# Designing a nanobody against a RelE/ParE family toxin

The target is a type II toxin-antitoxin system RelE/ParE family toxin from Photobacterium leiognathi.

Target sequence: MSNTVFYTKTFNNTVDERINHLSQWNDKNSVIDKILTLIGKFEDNVTANPTMYAISPELLDIGHSGVRVFKHDGFKVLYKYDDVDNTIHALLLISDKQDLVKSLIEHCLIYR

Starting nanobody, numbered sequentially rather than by an antibody scheme: EVQLVESGGGLVQAGGSLRLSCVASGIGANLDLMAWYRQPPGNERDWVATIFGENIWYADSVKGRFTVSRDNAKNTLYLQMNSLEPEDTATYYCWDYRRKIWGQGTLVTVSS

All structures and outcomes here come from computed predictions of the interface, not from measurements.

## 1. What happens when W57 becomes leucine?

W57L changes a CDR2 tryptophan that lies against the target's V15, I19, K28 and I32 and hydrogen-bonds to D16. Predicted affinity is much lower than for the starting design, which remains the incumbent. Leucine reaches only target N12 and V15, and the nanobody shifts, pulling its W47 off target K28 and N29. The broad indole and its hydrogen bond probably help fix the pose.

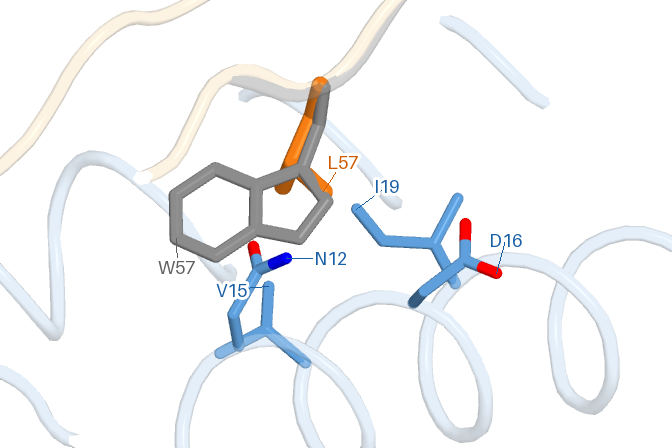
W57L near target N12, V15, D16 and I19, with the old binder laid onto the new pose (old side chain gray, new orange, target residues blue). Only one of the repeated predictions is pictured each time, with dashes for its possible hydrogen bonds; a bond that most other predictions lack is treated as absent in the text.

## 2. Can leucine stand in for F52?

The CDR2 residue replaced in F52L sits among the target's Y7, F11, V15, L36 and I39. The mutant is predicted to bind far worse. Leucine keeps only Y7 and F11, suggesting that it is too small to span this hydrophobic patch.

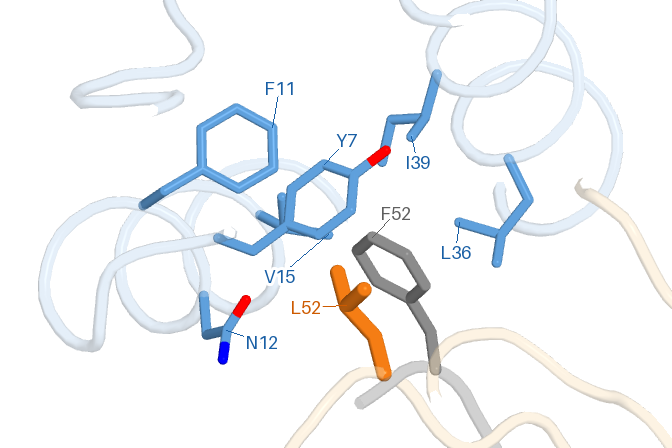
F52L with target Y7, F11, V15, L36 and I39.

## 3. What do L33H and R98K do together?

In the incumbent, L33 of CDR1 touches target L36, and R98 of CDR3 forms a salt bridge with target E43. The pair is predicted to be neutral and is not kept. Histidine only grazes target Y7, I39 and E43, while lysine preserves the positive charge and the bridge.

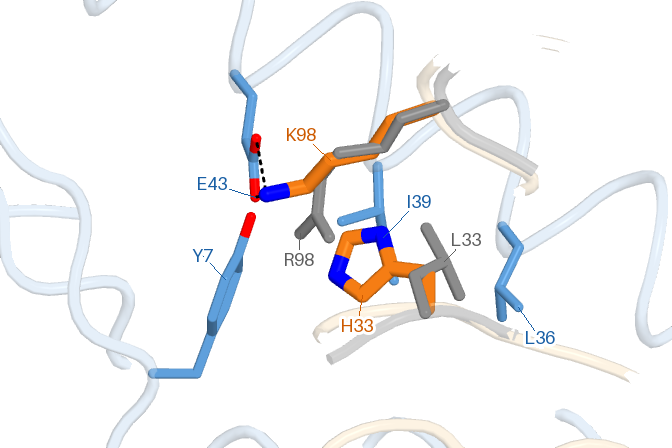
L33H and R98K with target Y7, L36, I39 and E43.

## 4. How does isoleucine fare at position 55?

N55I replaces a CDR2 asparagine that rests on target N12 and hydrogen-bonds to its backbone. Predicted affinity is about the same, so asparagine stays. Isoleucine lies against target N12 and D16, and the extra packing may offset the lost bond.

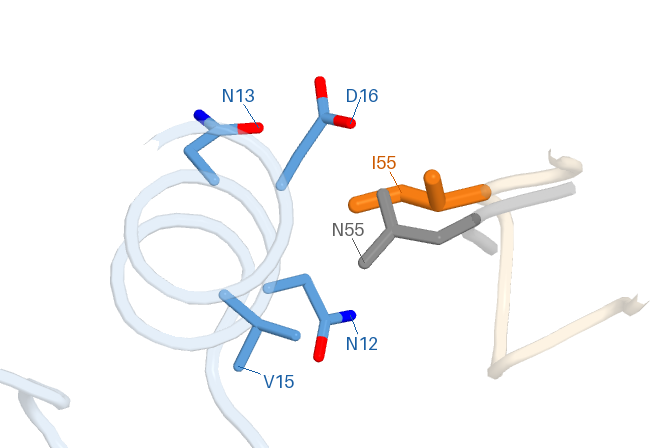
N55I beside target N12, N13, V15 and D16.

## 5. What if position 53 gains a side chain?

G53N alters a CDR2 glycine that has no lasting contact with the target. The mutant is favored by the calculation and becomes the incumbent. Asparagine hydrogen-bonds to target N12, a likely source of the gain, since their amides can both donate and accept. The binder's E54 also settles against N12 and its D60 pairs with target K28, although F52 loses target F11 and W57 loses K28.

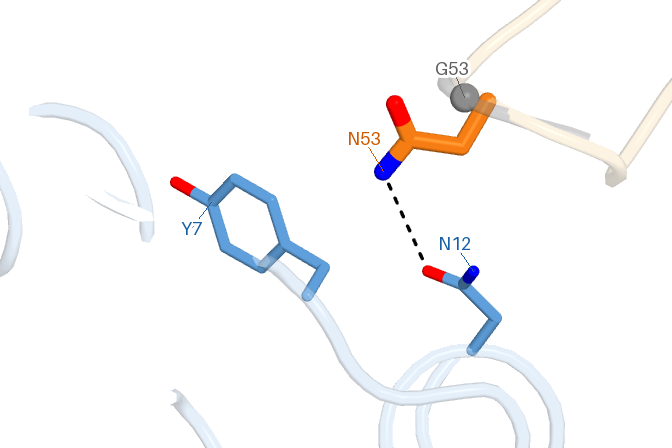
G53N with target Y7 and N12.

## 6. Does the length of that amide matter?

N53Q lengthens the side chain that now hydrogen-bonds to target N12. The calculation finds little difference, and N53 is retained. Glutamine lacks the bond but leans on target Y7 and N12, which may be a roughly even trade.

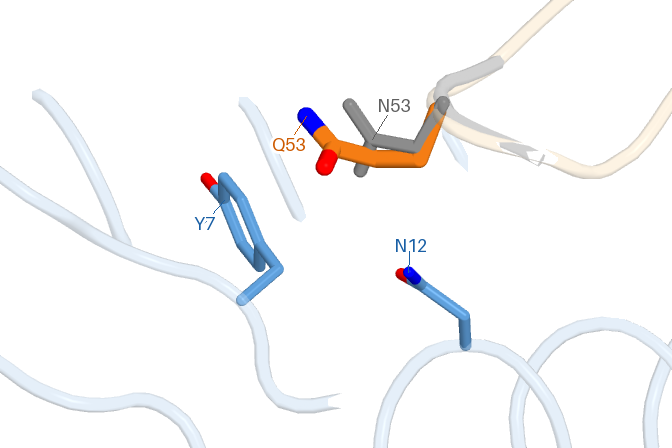
N53Q with target Y7 and N12.

## 7. What comes of combining N55Q and Y97H?

The binder's N55 bonds to the backbone of target N12, while Y97 in CDR3 rests on target L36. Together the mutations are predicted to be neutral, leaving the incumbent in place. Glutamine touches target N12 and D16 and hydrogen-bonds to N13, and histidine still meets L36. Each appears to offer a comparable contact, though their effects cannot be separated.

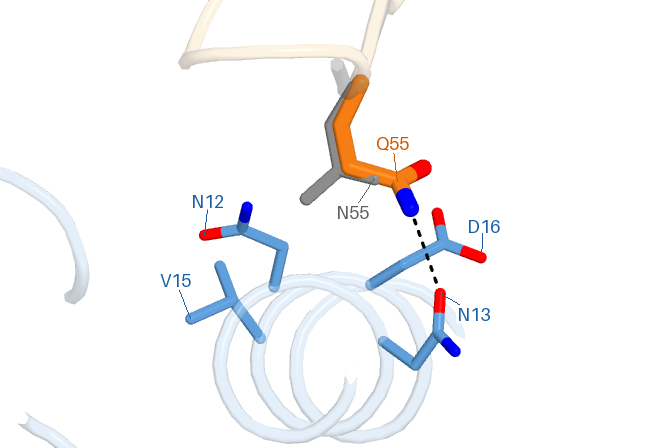
N55Q among target N12, N13, V15 and D16.

## 8. How does the loop respond to N53G with E54I?

This mutant restores the original glycine and changes its neighbor, altering residues that both contact target N12, N53 through a hydrogen bond. It is predicted to bind about as well as the incumbent and is not adopted. Glycine hardly reaches N12, while isoleucine sits against it. Isoleucine may make up for the missing asparagine, but it is never tried alone.

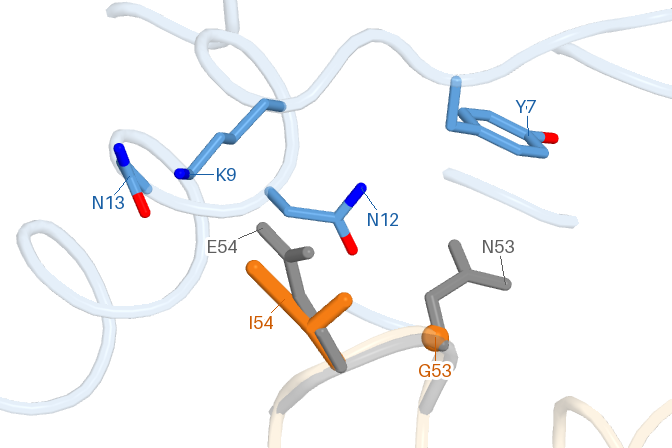
N53G and E54I near target Y7, K9, N12 and N13.

## 9. Are threonine and valine interchangeable at position 50?

T50V exchanges a hydroxyl for a methyl on a CDR2 residue that touches target I32. The mutation is predicted to be strongly deleterious. Valine still touches I32, and the binder's D60 loses its bridge to target K28, as it also does in neutral mutants. The contacts do not explain the drop, though the hydroxyl may help shape the binder's own surface.

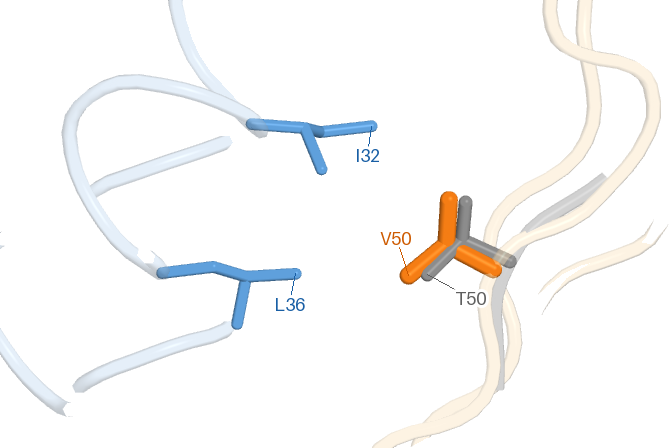
T50V with target I32 and L36.

## 10. What does aspartate do in place of Y97?

Y97D removes the CDR3 ring that rests on target L36. Predicted affinity is essentially unchanged, and tyrosine is kept. Aspartate finds no stable partner on the target, so the ring's contact seems to contribute little.

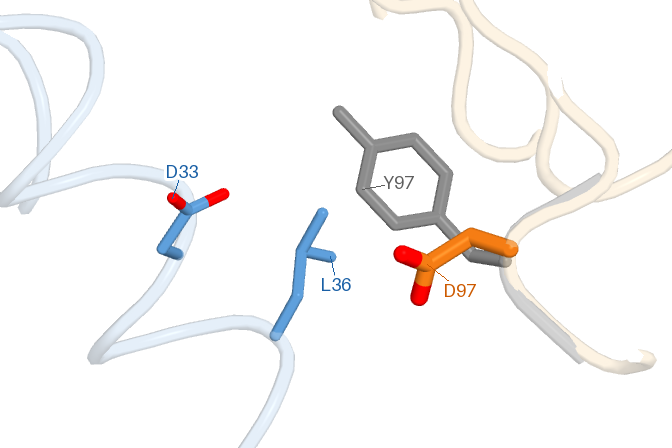
Y97D near target D33 and L36.

## 11. How does isoleucine compare with F52?

F52I replaces a ring that, in this incumbent, contacts target Y7, L36 and I39. The calculation strongly disfavors it. Isoleucine touches V15 and L36 but misses Y7 and I39. As with leucine, hydrophobicity alone seems insufficient without the reach of the flat ring.

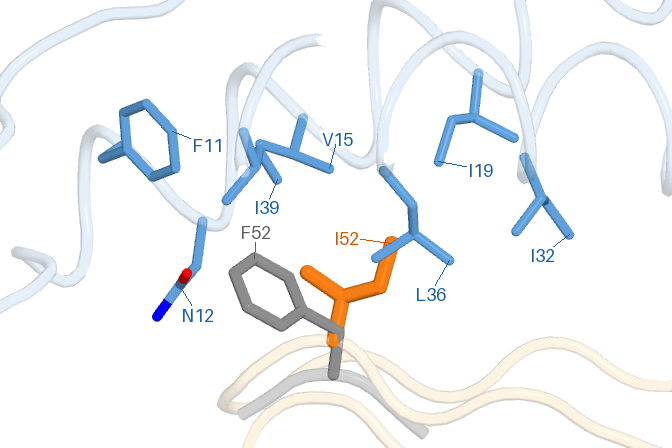
F52I among target F11, N12, V15, L36 and I39.

## 12. What about histidine at position 54?

E54H changes the CDR2 glutamate that lies against target N12. The mutant is predicted to bind worse, so glutamate stays. Histidine only brushes N12, whereas isoleucine maintained that contact in mutant 8. The looser fit is a plausible cause.

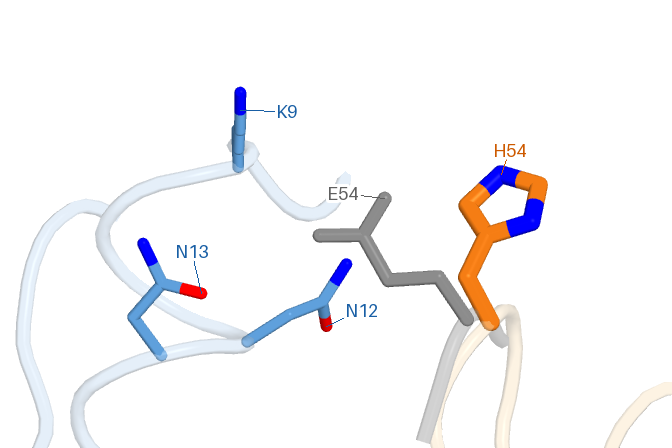
E54H near target K9, N12 and N13.

## 13. What follows from a negative charge at position 57?

W57E replaces the indole that covers target V15, I19 and I32 and hydrogen-bonds to D16. Predicted affinity is far lower. The model cannot place this mutant reliably, so its contacts are unknown. Glutamate would presumably cover the hydrophobic surface poorly and repel D16.

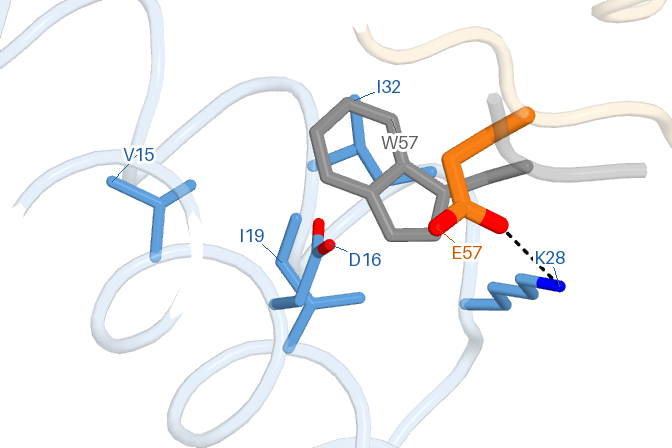
W57E with target V15, D16, I19, K28 and I32.

## 14. How does a ring behave at position 55?

N55Y puts tyrosine where asparagine bonds to the backbone of target N12. The calculation treats it as neutral, and the incumbent stands. Tyrosine spreads over target N12, N13 and D16 and hydrogen-bonds to N13. There seems to be room for bulk here, with new contacts replacing the old bond.

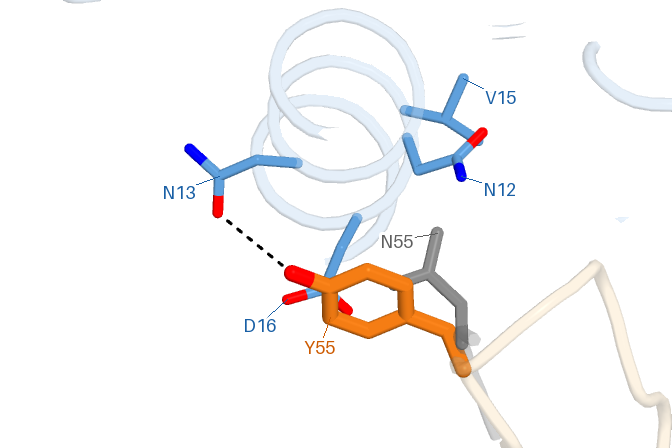
N55Y beside target N12, N13, V15 and D16.

## 15. And how does alanine behave there?

N55A trims the same asparagine, with its bond to the target's N12 backbone, to a methyl group. This mutant is predicted to bind much worse. Alanine still touches N12, but the bond is gone and the binder's E54 loses contact with N12. Unlike isoleucine, glutamine and tyrosine, alanine does not reach target D16, so it probably offers nothing in exchange.

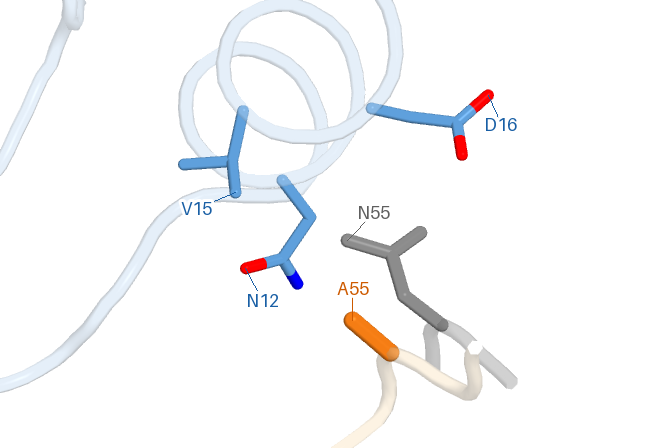
N55A with target N12, V15 and D16.

## 16. What is the effect of D32N with L33K?

Both mutations fall in CDR1, where D32 has no persistent target contact and L33 touches target L36. The pair is predicted to be beneficial and gives a new incumbent. The binder's K33 forms a salt bridge with target E43, while its N32 only skims target Y7. Its R98 gains a bridge to target D44, Y37 bonds to target N29, and F52 regains target F11. Removing an acid and adding a base likely suits the acidic E43 and D44, but neither mutation can be credited alone.

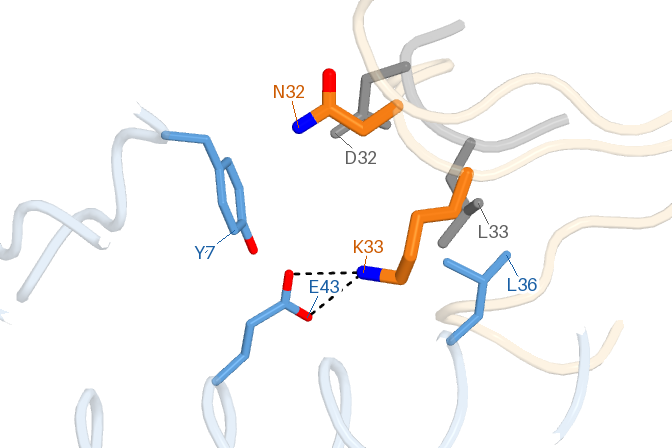
D32N and L33K with target Y7, L36 and E43.

## 17. What happens when N53S accompanies R98E?

In the incumbent, N53 touches target Y7 and hydrogen-bonds to N12, and R98 bridges to target E43 and D44. Predicted affinity scarcely moves, and the pair is not carried forward. Serine keeps a hydrogen bond to N12, while glutamate gives up the bridges and sits near the like-charged E43. The contacts do not explain this tolerance. The binder's K33 may suffice at the acidic patch, or serine may mask a cost.

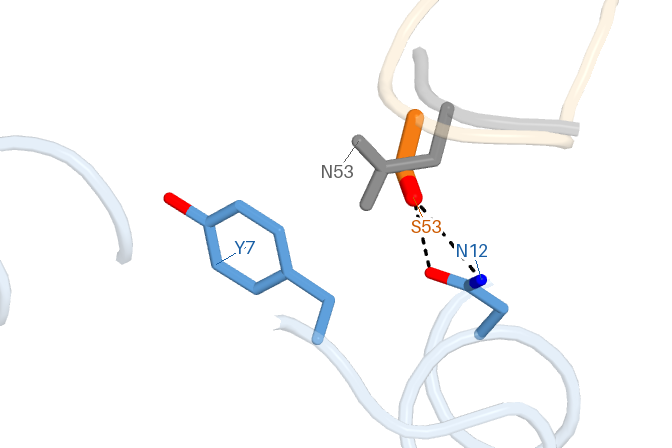
N53S with target Y7 and N12.

## 18. How does F52L fare in this incumbent?

The ring that F52L removes now contacts target Y7, F11, V15, L36 and I39. The mutant is disfavored by the calculation, though less severely than mutant 2. Leucine holds only L36, and the binder also loses N53's packing on target N12 and R98's bridge to target E43. Again, the smaller side chain seems unable to fill the patch.

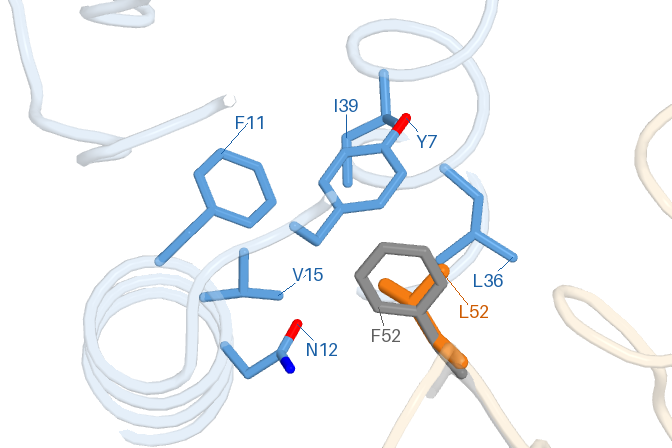
F52L with target Y7, F11, V15, L36 and I39.

## Which design comes out best?

Mutant 16 does, carrying D32N, L33K and G53N. It is predicted to bind far better than the starting nanobody, and its interface is modelled with confidence.

Final sequence: EVQLVESGGGLVQAGGSLRLSCVASGIGANLNKMAWYRQPPGNERDWVATIFNENIWYADSVKGRFTVSRDNAKNTLYLQMNSLEPEDTATYYCWDYRRKIWGQGTLVTVSS

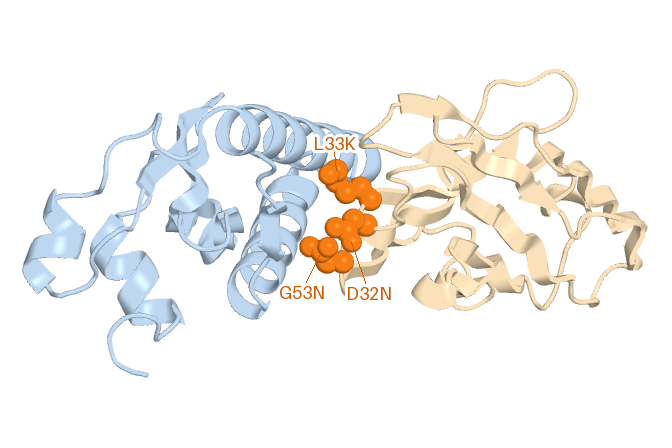
The final complex, with the target pale blue, the binder pale orange and the side chains that differ from the start as orange spheres.

## What does this target want from a binder?

Above all, the predictions favor large aromatic side chains in CDR2: F52 on the target's Y7, F11, V15, L36 and I39, and W57 across V15, I19, K28 and I32 with a hydrogen bond to D16. They also favor threonine at binder position 50, against target I32. Framework residues Y37 and W47 meet the target around N29, but were never varied.

Around target N12, the calculation prefers a hydrogen-bonding asparagine to glycine at binder position 53, and serine or glutamine also appears acceptable. Position 54 seems to need a side chain that rests on N12. Position 55 needs either asparagine's bond to the target backbone or enough size to reach target D16.

Near target E43 and D44, the predictions favor a less acidic, more basic CDR1, with N32 and K33 together. The CDR3 positions 97 and 98 look more forgiving, despite their contacts.

The substitutions predicted to hurt, and so to avoid, are leucine or isoleucine at binder position 52, leucine or glutamate at 57, valine at 50, histidine at 54 and alanine at 55.